# Mutating a nanobody against bacterial tRNA (guanine-N(7)-)-methyltransferase

The target is a bacterial tRNA (guanine-N(7)-)-methyltransferase: MQTMNHKEFPFQFESTKKILLFPENETRFKGDVLEIGPGRGDVLFGLAKSNPTKRFVAIEIGKKRFYKLKERIPKRGLNNILLFGGNARIVLPFYFKEEGSFETIMVLFPDPWPKGRHAFRRLLSVEFITLLSFHLKKRGHLIMASDDKNYIDWVLENMTKISGFKNTMHPETFSQRIEELSESYFENKWKKLGRTNYFLKYEKI

The starting nanobody, numbered sequentially along its chain: EVQLVESGGGLVQAGESLRLSCAASGSIADAIYAGWYRQPPGKQREGVAAITSDDETGYAESVKGRFAISKANAKNTVYLQMNSLRPEDTAVYYCKVFRGGHTYWGQGTQVTVSS

Predicted starting complex, target first:
Amino acid sequence: MQTMNHKEFPFQFESTKKILLFPENETRFKGDVLEIGPGRGDVLFGLAKSNPTKRFVAIEIGKKRFYKLKERIPKRGLNNILLFGGNARIVLPFYFKEEGSFETIMVLFPDPWPKGRHAFRRLLSVEFITLLSFHLKKRGHLIMASDDKNYIDWVLENMTKISGFKNTMHPETFSQRIEELSESYFENKWKKLGRTNYFLKYEKI
Amino acid sequence: EVQLVESGGGLVQAGESLRLSCAASGSIADAIYAGWYRQPPGKQREGVAAITSDDETGYAESVKGRFAISKANAKNTVYLQMNSLRPEDTAVYYCKVFRGGHTYWGQGTQVTVSS
């Protein structure tokens, strides 16, 4: 089992500069669980601590959030997280060259861009989900979440256009809870005054 | 299916410039990713530059400020402008496109930079 050394975090990526830091002898990266847009890292850190033998990869496009994650990982003593800063549409094909390496990919609460003129900014397009599928193992899971119903409806529609996925929530299409993230801490953090959270879980066939 | 053909490589002196072209047999306007990779002698293939469907770009640190990626959708072509070339840029350069769930690679073009 490959264990990542995180003392210097092998990759940093600023949105204005896109700084890449690698161990000199590392030519490709592997991971078991991918989170795109981990924000402050609450889900990432909780799962990484609970699953010390799994390798976590995180990609964060936000400069402030990335810098905070870079500081917090070593302070928590976590050594199974590989952090990248930058656009996942570039990071994934640039540094994860092998098909089907992740058992789980999570995209939780991405910006919904609710106005129609902004819809092109939405992360979970058909093309992006197809890129995620390329990196997901057979029988691996794609987990997506939003508190915006229109965004979830849009993602559900996109999934109908992509072959090779099975909705594990069938006959339901989404859930307000998901086992992987069911600890009361995570549920309470995502609750907002009167808002509903929608979780999707698809299996790659 | 997309076929990719790289061109524009050759032998140049350090400090000079080259422009690589990657001609695609079909549309690349909706390809989420197009990029350039290189394989230096005796080393593994490494990423050099990338461009997304919405024209966001990314570069390896070793080439930032010297190389520029672009694309011309009307010509189905991806370009790599390489300025201030150094001997360590010597490599076979490959074009890569991700489209429709599939990765497509070109056959490569040799770039040799002499001191």

All structures and binding effects described here are computed predictions, not measurements.

## Mutant 1: D30Y

When D30Y is introduced into the starting design, predicted binding declines. Asp30, in CDR1, only grazes target Glu127, and tyrosine does no more. The binder shifts, gaining framework contacts but separating its Tyr33 from target Ile90, which may be the cost. The starting design remains the current lead.

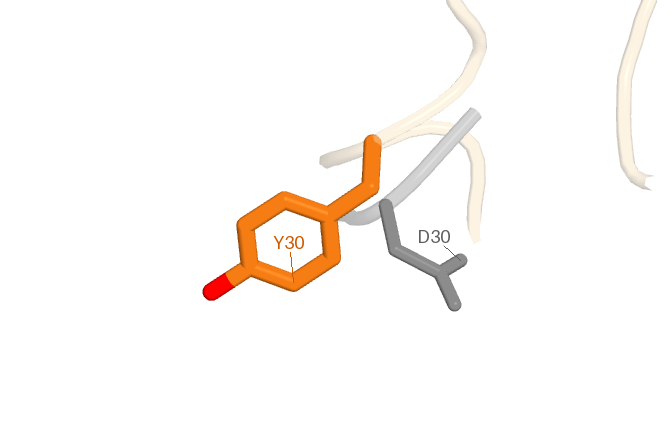
D30Y, with the old side chain gray and the new one orange; target residues, blue in close-ups, are too distant to appear here. The close-ups each come from a single predicted structure, whose polar contacts are dashed; the text counts only contacts that most of the models share.

## Mutant 2: F98Q

Here the binder carries F98Q, which is predicted to fall far short of the current lead. Phe98, in CDR3, rests against target Thr130, Leu131 and Phe134. With glutamine, the binder cannot be placed reliably. A polar amide is presumably a poor substitute for a ring on this largely hydrophobic helix face.

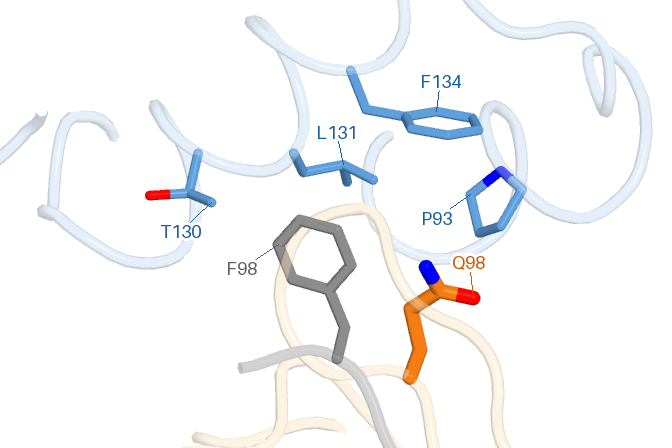
F98Q beside target Pro93, Thr130, Leu131 and Phe134.

## Mutant 3: Y33F and E56I

The Y33F/E56I variant is expected to gain affinity. Binder Phe33 keeps tyrosine's contacts with target Ile90, Pro93 and Phe94, a nonpolar patch with little obvious use for a hydroxyl. In CDR2, position 56 trades a hydrogen bond to target Asn87 for packing against Lys7, and a shift brings binder Tyr37 onto target Phe94. Either mutation could be responsible, and both enter the current lead.

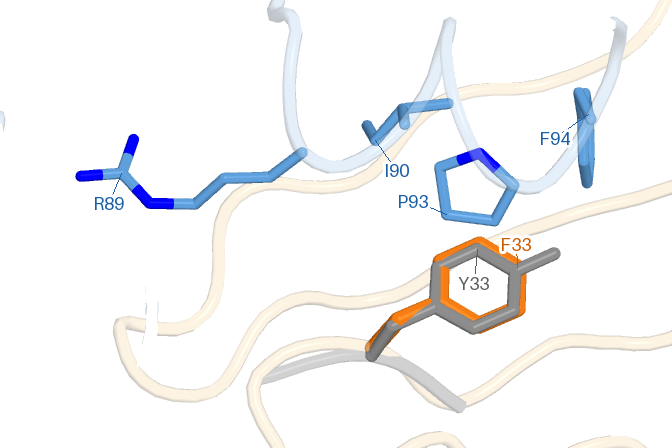
Y33F among target Arg89, Ile90, Pro93 and Phe94.

## Mutant 4: A50S and G101M

The A50S/G101M variant probably binds far less strongly, according to the prediction. Binder Ala50 sits against target Ile90 and Phe94, while binder Gly101 skims target Thr130 and Phe134. The mutant has no dependable placement. Burying a hydroxyl or crowding CDR3 could each hurt, and the pair cannot be separated.

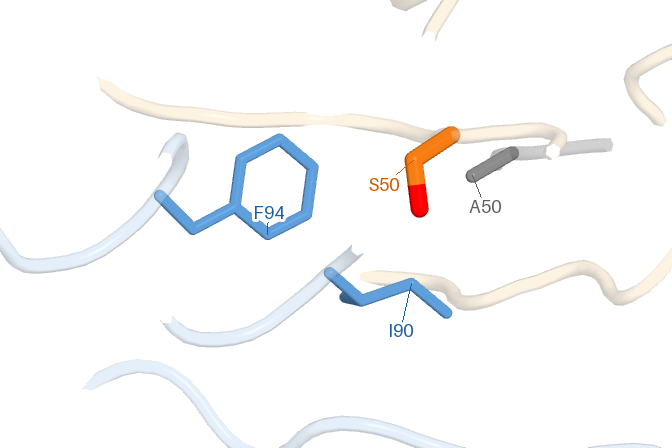
A50S next to target Ile90 and Phe94.

## Mutant 5: T52P and G58S

When T52P and G58S enter CDR2, modelled binding declines sharply. Proline keeps threonine's contacts with target Arg89 and Ile90, and binder position 58 stays marginal. The binder shifts, and despite new CDR2 hydrogen bonds, its Tyr37 loses the bond to the backbone of target Pro93. Both mutations restrict backbone freedom, so a distorted loop is plausible.

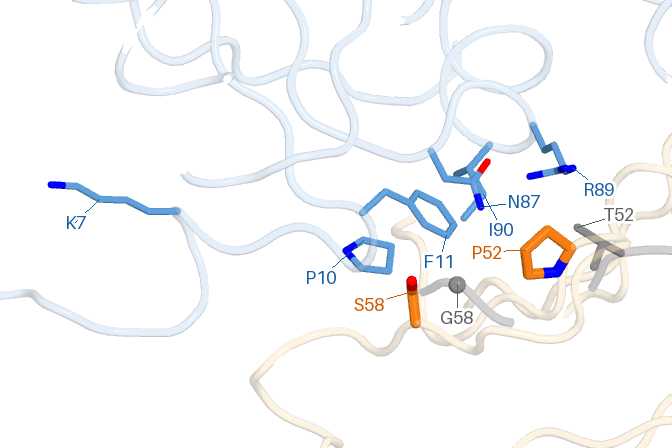
T52P and G58S, with target residues including Phe11, Asn87, Arg89 and Ile90.

## Mutant 6: T103Y

Carrying T103Y, the binder outperforms the current lead in predicted binding. Thr103, in CDR3, scarcely reaches target Phe134. Tyrosine lies against target Pro93 and Phe134 and hydrogen-bonds to His135, apparently filling room that threonine leaves empty. T103Y joins Y33F and E56I in the current lead.

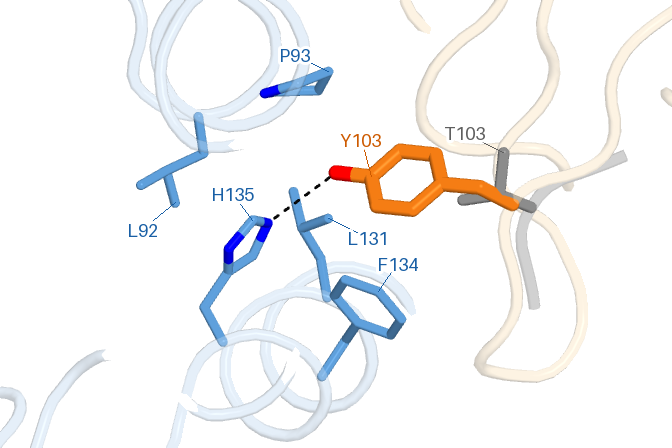
T103Y near target Leu92, Pro93, Leu131, Phe134 and His135.

## Mutant 7: I56Y and Y103W

The I56Y/Y103W variant is predicted to gain affinity. Binder Ile56, by now against target Lys18, gives way to a tyrosine against target Ile61 and Asn87. Binder Trp103 gives up the bond to target His135 but spreads across Pro93, Glu98, Leu131 and Phe134.

As the pose adjusts, binder Lys96 exchanges its bond to target Pro93 for a salt bridge with Glu98, and binder Phe98 and Gly100 engage target Glu127. The larger rings may both improve the fit, though neither is isolated here. Both are carried forward.

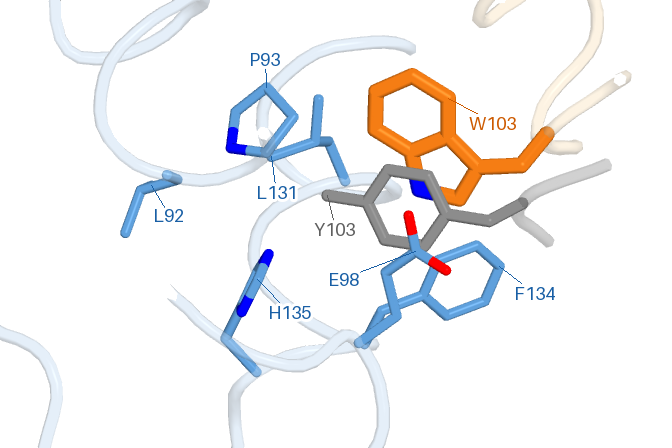
Y103W, with target residues including Pro93, Glu98, Leu131 and Phe134.

## Mutant 8: Y56T

By the prediction, the Y56T variant probably binds much less strongly. Threonine abandons target Ile61 and Asn87 for Lys18. The binder shifts, its Ala50 leaving target Phe94 and its Phe98 and Gly101 leaving target Glu127. This suggests that Tyr56 helps seat the whole binder, beyond its own contacts.

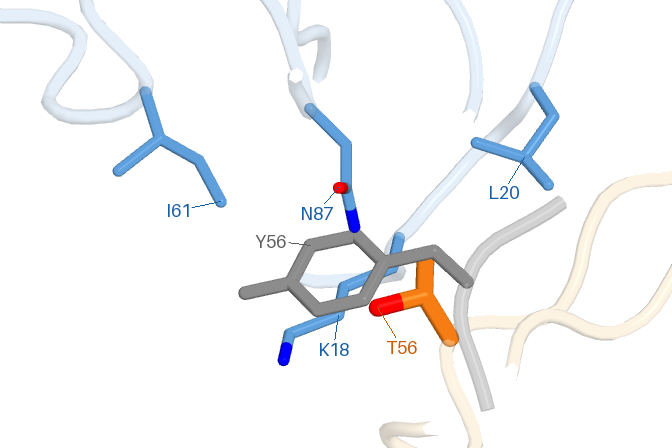
Y56T amid target Lys18, Leu20, Ile61 and Asn87.

## Mutant 9: D54M and D55W

When D54M and D55W are introduced, computed binding holds about steady. Binder Asp54 hydrogen-bonds to target Asn87, forms a salt bridge with Arg89 and touches Phe120. Methionine instead lies along target Phe120 and Arg121, while binder Trp55 finds no lasting partner. New packing may offset the lost polar bonds, but neither mutation is kept.

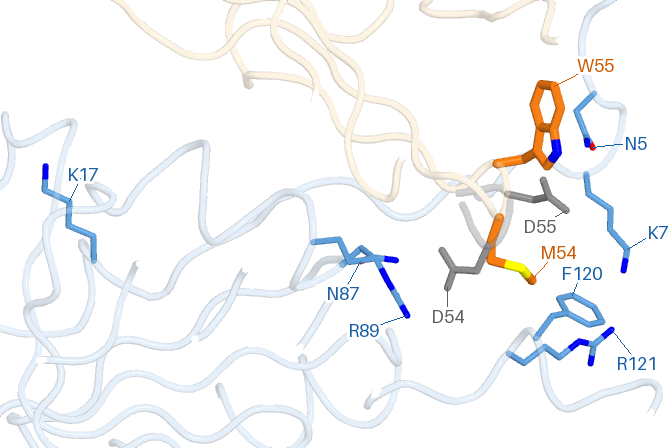
D54M and D55W, with target residues including Asn87, Arg89, Phe120 and Arg121.

## Mutant 10: D54N and F98L

This binder carries D54N and F98L, and it underperforms the current lead in predicted binding. Its neutral Asn54 holds none of aspartate's contacts. Its Leu98 retains target Leu131 and Phe134 but misses Glu127 and Thr130, and the CDR3 backbone also lets go of Glu127. Since mutant 9 tolerates losing Asp54, the missing ring is the likelier cause, though unproven.

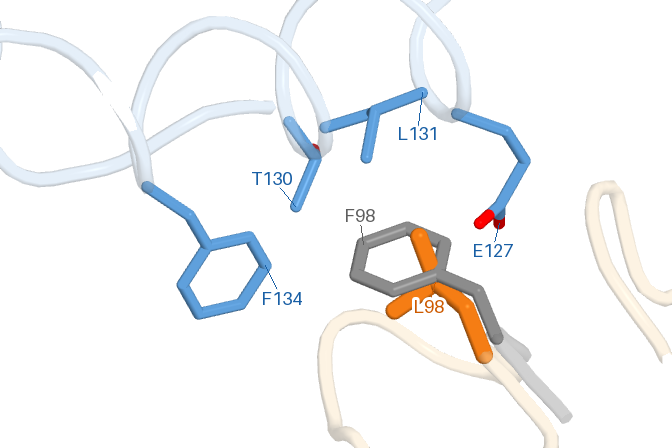
F98L facing target Glu127, Thr130, Leu131 and Phe134.

## Mutant 11: F33L

The F33L variant is expected to lose a great deal of affinity. Leucine still meets target Pro93 and Phe94, but no longer Ile90. In the shifted pose, binder Tyr37 loses its hydrogen bond and Lys96 its salt bridge, while binder Asp30 approaches the like-charged target Glu127. Hydrophobicity alone seems insufficient without the ring's breadth and reach.

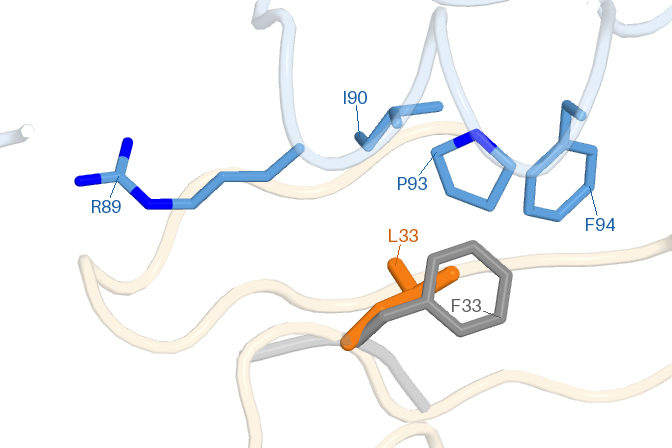
F33L beside target Arg89, Ile90, Pro93 and Phe94.

## Mutant 12: T52V and G100K

As modelled, the T52V/G100K variant probably binds about as strongly as the current lead. Valine, shaped like threonine, keeps the contacts with target Arg89 and Ile90. Binder Lys100 preserves the bond to target Glu127, which uses only its backbone. Binder Tyr56 gains target Ile90 as binder Phe33 loses it, and Asp54 in CDR2 loses its salt bridge. The changes appear to balance, and neither mutation is retained.

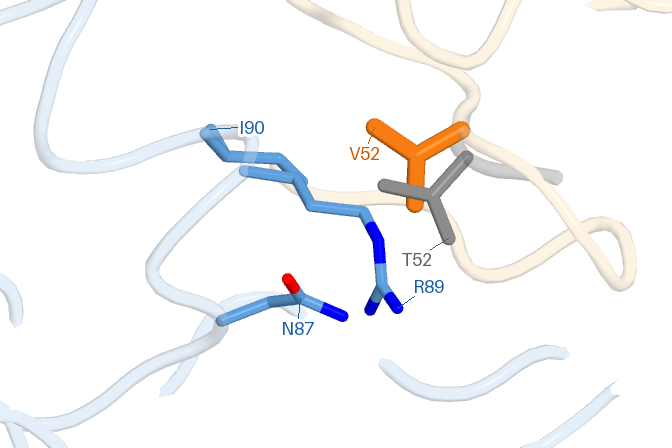
T52V near target Asn87, Arg89 and Ile90.

## Mutant 13: G101R and W103F

When G101R and W103F go into CDR3, predicted binding declines. Binder Arg101 bonds to the backbone of target Ser163, replacing glycine's bond to Glu127. Binder Phe103 keeps the hydrophobic contacts but misses target Glu98, whose salt bridge with binder Lys96 also disappears. Either mutation might loosen the loop's hold on these acidic residues.

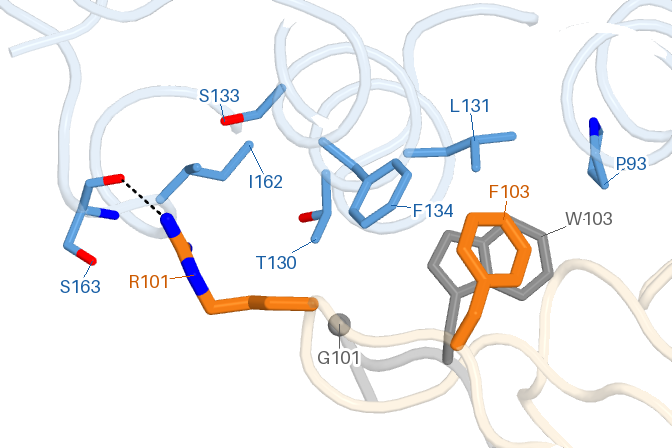
W103F and G101R, with target residues including Pro93, Leu131, Phe134 and Ser163.

## Mutant 14: Y59W

With Y59W, the binder roughly matches the current lead in predicted binding. Tyr59, in CDR2, has no persistent target contact, whereas tryptophan reaches target Glu8 and Phe9. The added contact brings no clear benefit, perhaps because it is peripheral, and tyrosine stays.

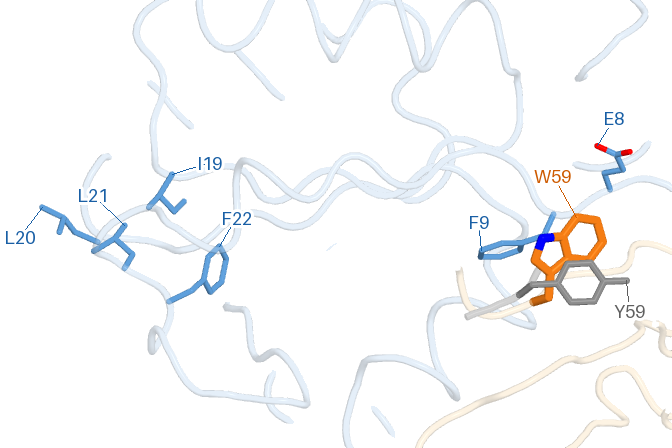
Y59W, with target residues including Glu8, Phe9, Ile19 and Leu21.

## Mutant 15: F33Y and F98H

The F33Y/F98H variant is predicted to suffer a large loss of affinity. Binder Tyr33 keeps target Phe94 but leaves Ile90 and Pro93, bonding to the backbone of Leu21. Binder His98 deserts the helix around target Leu131 for Pro93, and binder Ala50 slips off target Ile90 and Phe94. The starting design accommodates Tyr33, so the more polar histidine is the chief suspect, though both may contribute.

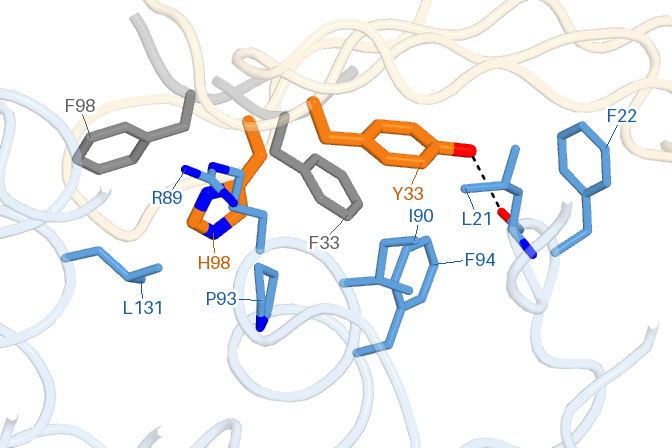
F33Y and F98H, with target residues including Leu21, Ile90, Pro93, Phe94 and Leu131.

## Mutant 16: Y59D and G100N

The Y59D/G100N variant probably binds about as strongly, by the computed result. Binder Asp59, unlike the unengaged tyrosine, forms a salt bridge with target Lys18 and backbone hydrogen bonds with Ile19 and Leu21. Binder Asn100 keeps the backbone bond to target Glu127. The new polar contacts may only repay the cost of shedding water, and the current lead stands.

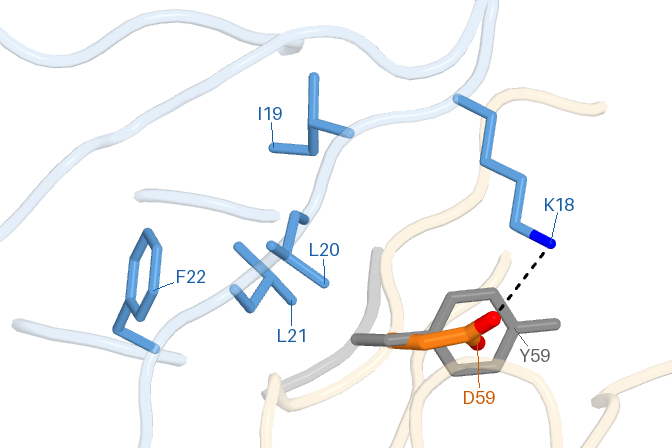
Y59D alongside target Lys18, Ile19, Leu20, Leu21 and Phe22.

## What the target wants from a binder

The best design overall is mutant 7, carrying Y33F, E56Y and T103W relative to the start. It is predicted to bind far better than the starting nanobody, with a confidently modelled interface.

Its sequence is: EVQLVESGGGLVQAGESLRLSCAASGSIADAIFAGWYRQPPGKQREGVAAITSDDYTGYAESVKGRFAISKANAKNTVYLQMNSLRPEDTAVYYCKVFRGGHWYWGQGTQVTVSS

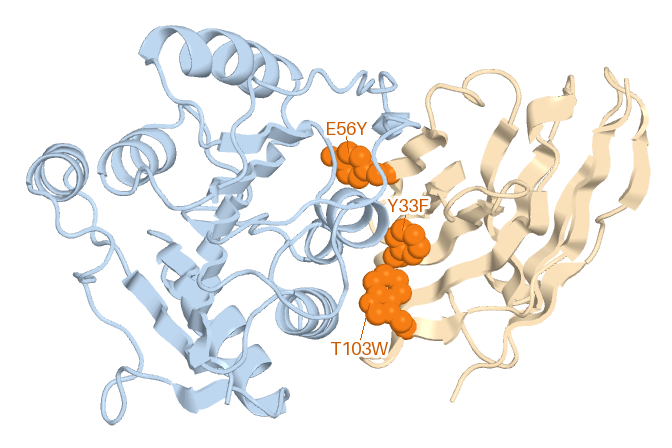
The final complex, with the target pale blue, the binder pale orange and the side chains that differ from the start as orange spheres.

The predictions favor aromatic rings on the target's hydrophobic helical surfaces: binder Phe33 on target Ile90, Pro93 and Phe94, binder Phe98 on target Thr130, Leu131 and Phe134, and binder Trp103 spanning both patches. They also favor tyrosine at binder position 56, against target Ile61 and Asn87.

Polar contacts surround this core. Binder Tyr37 bonds to the backbone of target Pro93, binder Lys96 pairs with target Glu98, and the CDR3 backbone at 100 and 101 holds target Glu127. Binder positions 52, 54, 55, 59 and 100 accept some substitutions without clear predicted gain.

The predictions argue against leucine at binder position 33, threonine at 56, smaller or more polar residues at 98, and tyrosine at 30. They also suggest keeping the binder's Ala50 and Gly101 and avoiding proline at 52, although that evidence comes only from paired mutations.